Mutations in a minibinder against a Listeriaceae M10 peptidase

The target is a peptidase M10 metallopeptidase domain-containing protein from Listeriaceae.

Target sequence: MKKFYITGMIFILIMTIFSPTTEAHVVGNIGNETAGYIIKNTHLAKRTSDWTTYSLAIPSAYVDITNEGAKRWRETGIYQISNKVAKSINTINTNNDPLSSAYAVTTSYYYTDDYKIIQWHIKYNIYLMVKLTNAQKQAVATHEIGHTIGLKDLYNTNNNTNIMYGYGGNSLKASKPSSKDKTGASIAVK

Starting minibinder sequence: MIKSKLSEDMTPKELFDLYLELLYEFEENGDEEAFEILEEVVDILLEYASNGHYSEDFTVEEDEF

Structure prediction before any mutation:
Amino acid sequence: MKKFYITGMIFILIMTIFSPTTEAHVVGNIGNETAGYIIKNTHLAKRTSDWTTYSLAIPSAYVDITNEGAKRWRETGIYQISNKVAKSINTINTNNDPLSSAYAVTTSYYYTDDYKIIQWHIKYNIYLMVKLTNAQKQAVATHEIGHTIGLKDLYNTNNNTNIMYGYGGNSLKASKPSSKDKTGASIAVK
Amino acid sequence: MIKSKLSEDMTPKELFDLYLELLYEFEENGDEEAFEILEEVVDILLEYASNGHYSEDFTVEEDEF
């Protein structure tokens, strides 16, 4: 009864559809570095809650840091994710890639006509993550959850106290969403 | 009643809108029947993404950190 539309004969793992191709249509951004939040091309979740599933193979340490990141977002009163065991279109997993320079990647799918985020996947790169302290890992998780509603990286060092600052490790001075992160999040969930 | 909301002819956009409705019903009202259908809708949407069905209606973006 499940999977009426798709046969199991041509089953492509979700990770094999990564195509970074973006149309060259300019919609405009909400925010900027001075504002301390950016939502690129108005990619908005338009929801205050979402639901996610951990991969079966995810190590417990990465469940723990993600639960802490979710707690920090929930404490804002703006956005929360539920990480129950049940299936979700939103997933969290890990890889171990010595060739990558990223601690984590969030992949988002959005409608081409209104730029609404419909599906997201967080992937932690254990190869780099093991070099971080636990507090730094928790900050990575909190940062990645911000991507799931459409918040983008910031690169001016003036913003290194915002959780969405795009350089991790010792460069990121925030442990939780700042007031500026919360301003952007309030727009993104509307 | 809830099964009548899921149809074999639904577009990916219609399925996503149904997913959001079921997620709301489960989160806000604890509706266990909504949760059962939610799992079925999730399976369909994950298959669409895996098979590239979204490429005409959706785009993808990666945020590296």

All structures and binding outcomes described here come from computation, and none is an experimental measurement.

Y19M is predicted to be deleterious. In the parent, here the starting design, Y19 lies in the first helix and packs against target I89. The mutant cannot be placed reliably on the target, which suggests that a flexible methionine substitutes poorly for the broad aromatic ring.

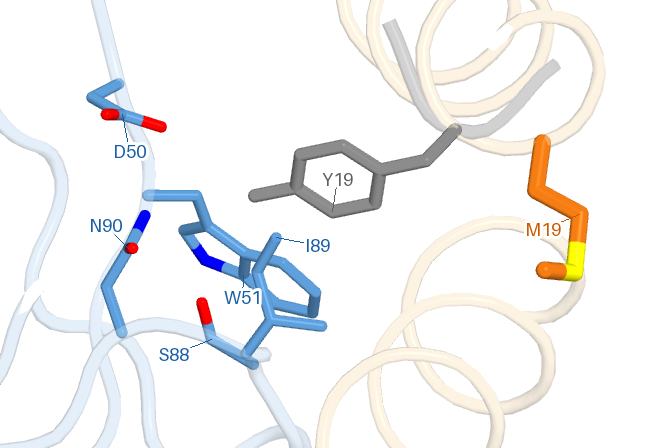
Y19M overlaid on the parent's pose near target W51, S88 and I89, with the old side chain gray, the new one orange and target residues blue. Dashes in these pictures mark polar contacts in a single prediction; some don't hold up in repeat predictions, and the text doesn't count them.

E8S is predicted to be neutral. Neither glutamate nor serine at this binder loop position keeps a steady hold on the target. Binder E27 gains packing against target W51 elsewhere, without apparent benefit, and the parent is retained.

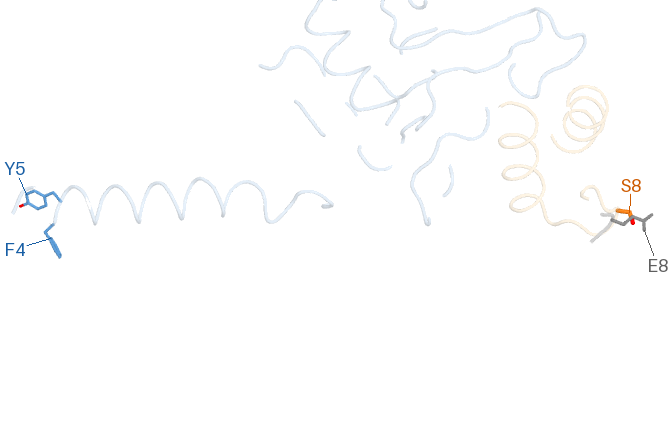
E8S with target F4 and Y5.

Predicted binding is likewise unchanged by E62K, in the binder's C-terminal strand. Both side chains rest on target V105 and T107, and binder E61 picks up a contact with target Y110. The tolerance of a charge reversal suggests that position 62 packs through the hydrocarbon stem common to both residues.

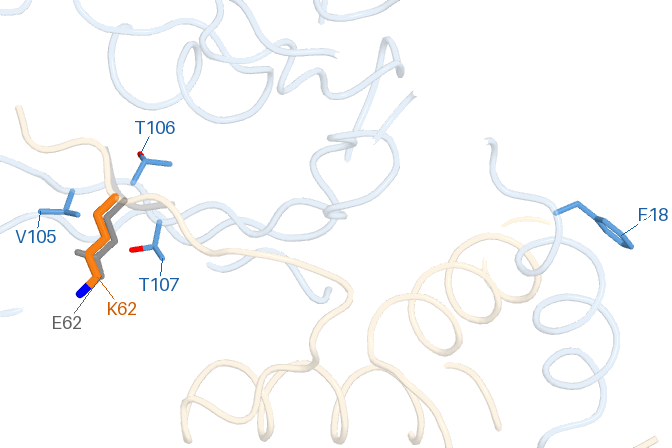
E62K with target F18, V105, T106 and T107.

E8N is predicted to have little effect. Asparagine, like glutamate and serine, finds no lasting partner on the target, so this loop position seems indifferent to the choice among these polar residues.

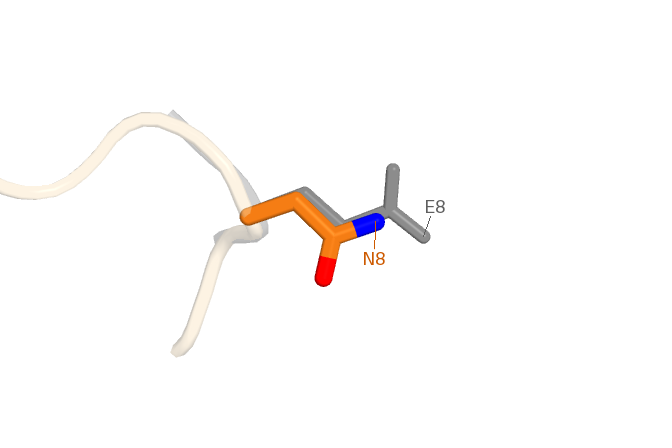
E8N, with the parent overlaid on the mutant's pose and no target residue near enough to draw.

The mutant Y48H+E56V+E62K is predicted to bind worse, and its placement is uncertain. Since E62K is tolerated alone, suspicion falls on the other mutations or on the combination. However, binder Y48 in the second helix has no steady target contact and loop residue E56 only grazes target T112, so the contacts do not explain the loss.

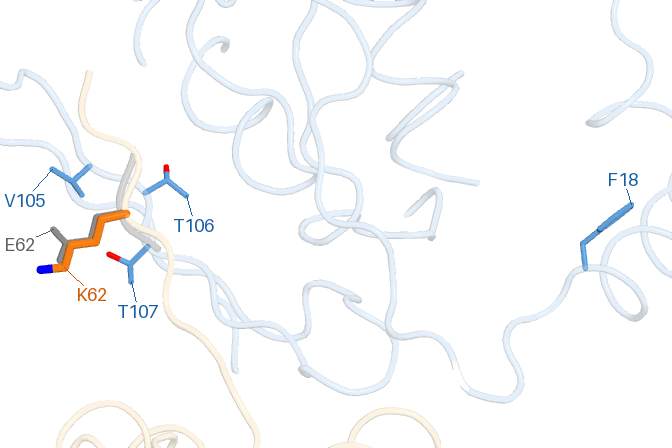
E62K from the triple mutant, with target F18, V105, T106 and T107.

For L15V+E47K+T59Y, the predicted effect is neutral. Binder helix positions 15 and 47 make no consistent target contact before or after. In the strand, Y59 keeps the threonine's backbone hydrogen bonding and packing with target Y110 and also reaches target T112 and Y115. The extra contacts bring no net gain, and the mutations are not kept.

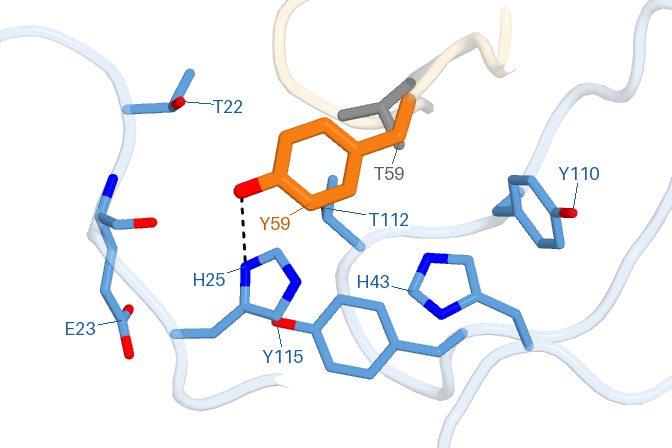
T59Y with nearby target residues, including Y110, T112 and Y115.

L15M+D17K+F58L is predicted to be deleterious and yields no dependable model of the complex. In the parent, L15 does not engage the target, D17 brushes target Y111, and F58, in the loop before the strand, packs against target Y111 and I118. Losing that ring is a plausible cause, although the accompanying mutations could also contribute.

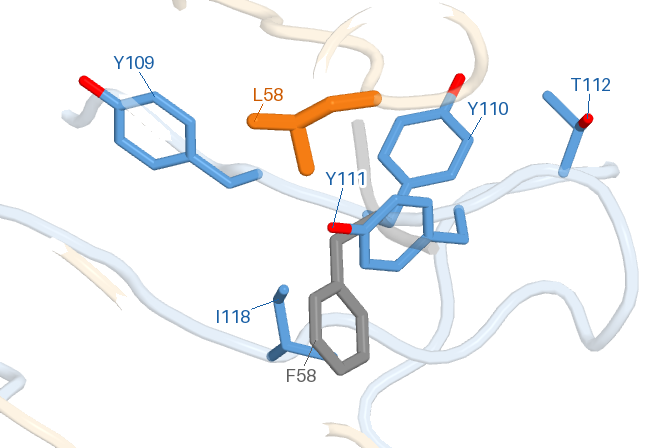
F58L with target Y109, Y110, Y111, T112 and I118.

S50E+T59I+V60I is predicted to bind about as well as the parent. Position 50, in the binder's second helix, remains without a steady partner. I59 preserves the backbone pairing and packing with target Y110 and adds T112, while I60 lies against target Y109 as valine does. These β-branched residues suit a strand, which may explain the tolerance. The parent stays.

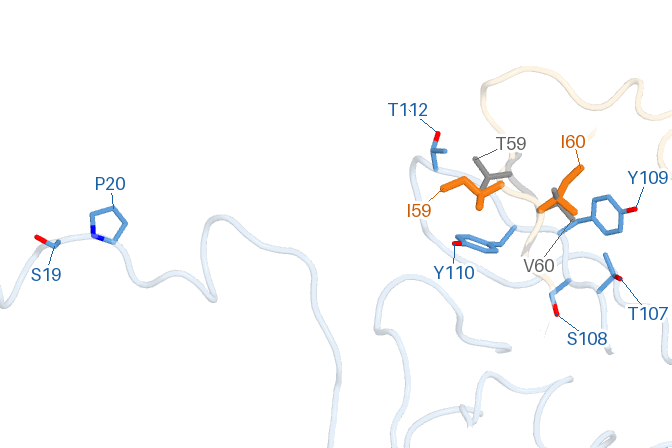
T59I and V60I with target residues including Y109, Y110 and T112.

Worse binding is predicted for K13I+F16Y+L46A. All the replaced residues make contacts from the parent's helices: K13 with target Y111, F16 with target I89, Y111 and I118, and L46 with target I89. The mutant has no well-defined placement. An added hydroxyl and a shortened leucine could each disturb this hydrophobic patch, but their effects cannot be separated from that of K13I.

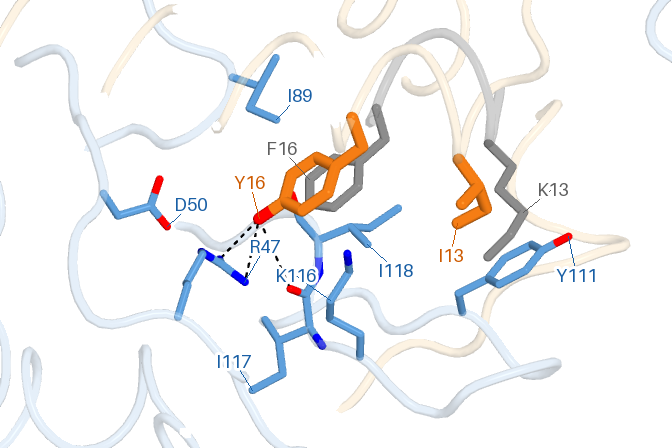
F16Y and K13I with target residues including I89, Y111 and I118.

V42D+Y54F+F65N is predicted to be strongly deleterious, leaving the binding mode unresolved. In the parent, helical V42 packs against target K87, S88 and I89, and loop residue Y54 just reaches target Q119. The terminal F65 pairs its backbone with target Y103 and A104 and nestles among V140, H143, G166, Y167 and G168. Polar replacements at 42 and 65 probably forfeit much of this packing, though neither is tested alone.

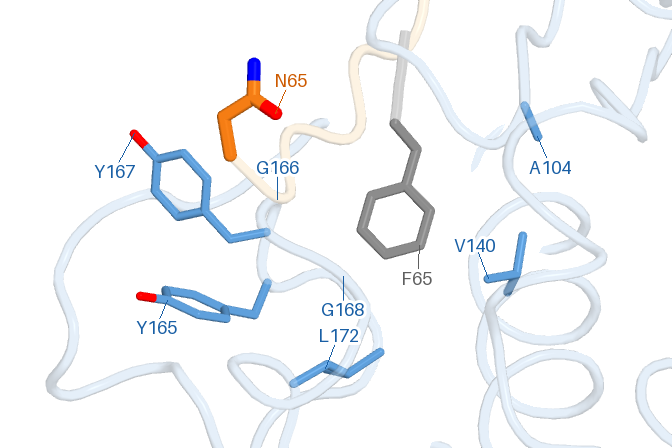
F65N overlaid on the parent's pose, with target residues including A104, V140 and Y167.

Y19K+D43Y+E61S is predicted to bind far worse, again without a reliable complex. It removes the Y19 ring from target I89 and the salt bridge between D43, in the second helix, and target K87. It also shortens strand residue E61, which forms salt bridges with target K40 and K152 and a hydrogen bond with H43. Serine can supply neither the charge nor the reach, but any of these losses could contribute.

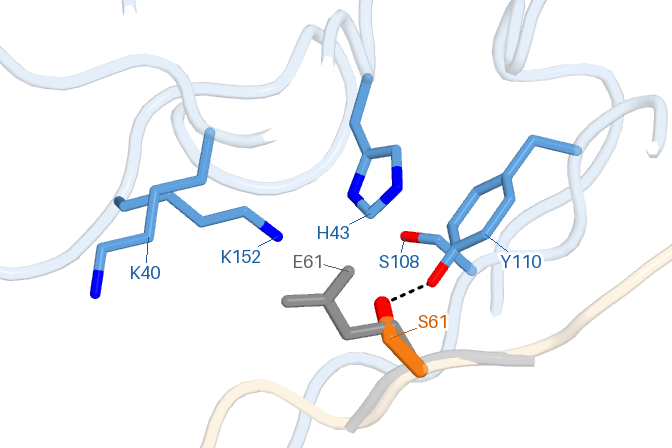
E61S with target K40, H43, S108, Y110 and K152.

L23K is predicted to be beneficial. Leucine at this position in the first helix packs only against target W51, whereas lysine retains that contact, adds packing on D50 and hydrogen-bonds to S49. A long hydrocarbon stem with a polar tip appears well suited to this mixed surface. Elsewhere, binder K13 and D17 gain salt bridges to target D114 and K116, respectively, and binder F26 meets target W51, while binder F35 leaves target A86. This mutant becomes the parent.

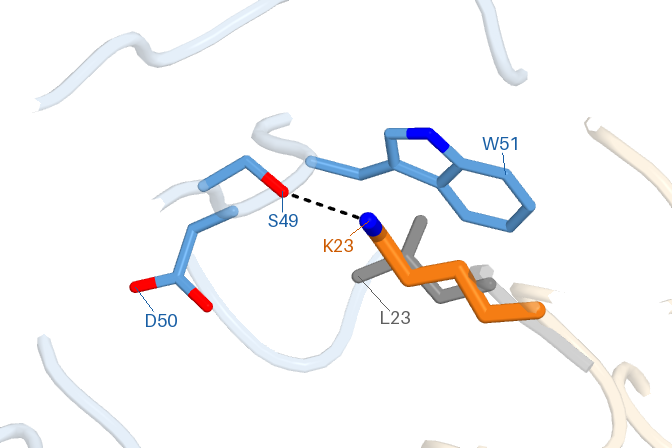
L23K with target S49, D50 and W51.

Against the new parent, D17E+E56Y+E61M is predicted to be deleterious. E17 keeps the salt bridge to target K116, Y56 makes only a glancing contact with target T112, and binder K13 gains a salt bridge to target D113. M61 retains backbone pairing with target S108 and packs against K40, H43 and K152, but loses the glutamate's salt bridges and side-chain hydrogen bond. That loss is the likeliest explanation, and the mutations are discarded.

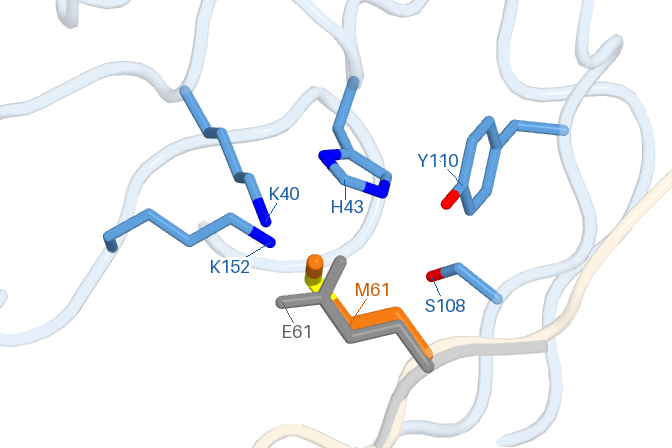
E61M with target K40, H43, S108, Y110 and K152.

L20F+A49D+V60I is predicted to bind far better. In the first helix, L20 scarcely reaches target R47, whereas F20 packs against R47, K116 and I118. In the second, D49 exchanges alanine's contact with target Y109 for hydrogen bonds to Q119 and H121. I60 stays on target Y109. Binder F16 gains contact with target Q119, while binder F16 and D17 lose target K116 and binder L46 loses target I89. Since V60I also appears in a neutral mutant, the larger ring and the new hydrogen bonds are the likelier sources of the gain, though neither is isolated. All three mutations pass into the parent.

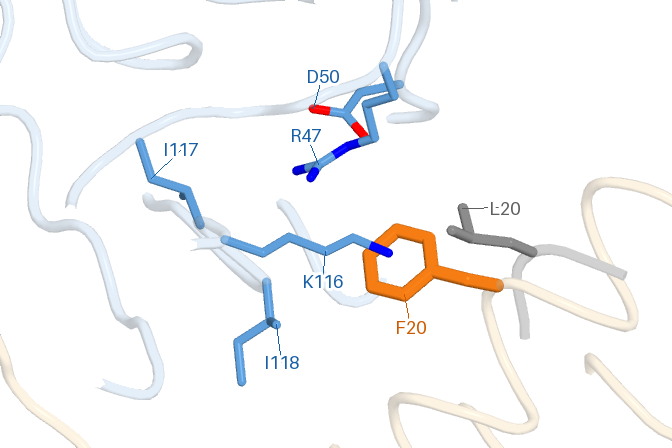
L20F with target R47, D50, K116, I117 and I118.

F16V+V42A+D63I is predicted to bind worse. The smaller V16 keeps target Y111 and I118 but loses I89 and Q119, and A42 also loses I89. In the strand, I63 maintains backbone pairing with target T106 and packing on H147, but lacks the aspartate's salt bridge to K152. Binder E61 additionally loses its bridge to target K40. Other contacts shift, including a return of binder L46 to target I89, but apparently do not offset the thinner packing and lost charge pairs. The parent is retained.

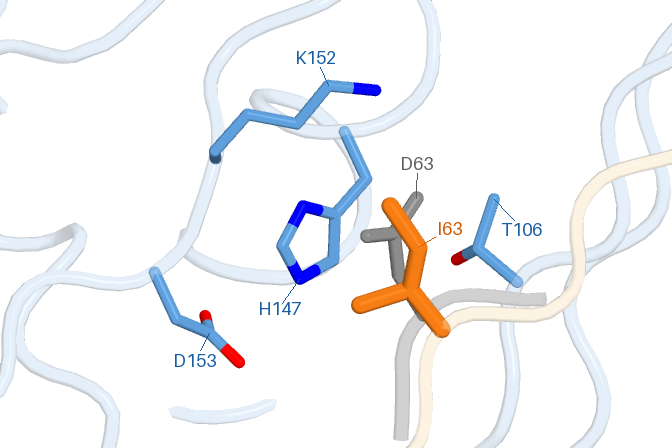
D63I with target T106, H147, K152 and D153.

The best design overall is the starting minibinder carrying L20F+L23K+A49D+V60I. It is predicted to bind far better than the start, with a confidently modelled interface.

Final sequence: MIKSKLSEDMTPKELFDLYFELKYEFEENGDEEAFEILEEVVDILLEYDSNGHYSEDFTIEEDEF

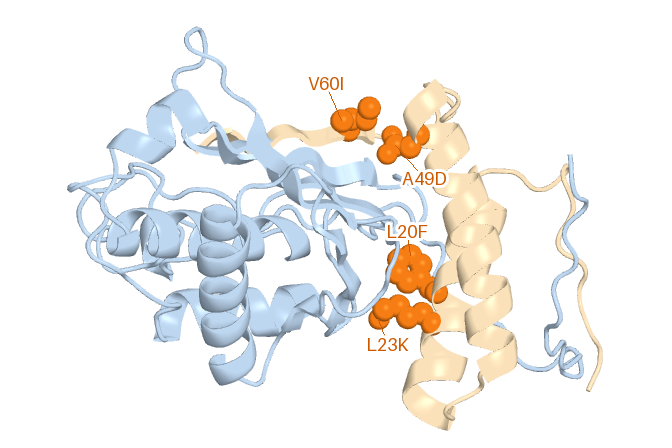
The final complex, with the target pale blue, the binder pale orange and side chains that differ from the start shown as orange spheres.

The predictions favor a binder that pairs a strand with the target's backbone between Y103 and Y110 and lays its helices over target W51, I89 and I118. Along the binder strand, they favor acidic residues at 61 and 63, facing target K40 and K152, and a phenylalanine at 65 beside target V140, H143 and Y167. Binder positions 59, 60 and 62, like loop position 8, accept the alternatives tried in neutral mutants.

Across the helices and adjoining loop, the preferred design has aromatic residues at binder positions 16, 19, 20 and 58, valine at 42, and an aspartate at 43 facing target K87. Lysine at 23 suits target S49, D50 and W51, and aspartate at 49 offers a hydrogen-bond acceptor to target Q119 and H121. The predictions argue against shrinking the side chains around target I89, making its packing partners or F65 polar, and removing the acidic groups that face target lysines. Only Y19M and L23K shift predicted binding as single mutations, so the other preferences are inferred from combined mutants and their contacts.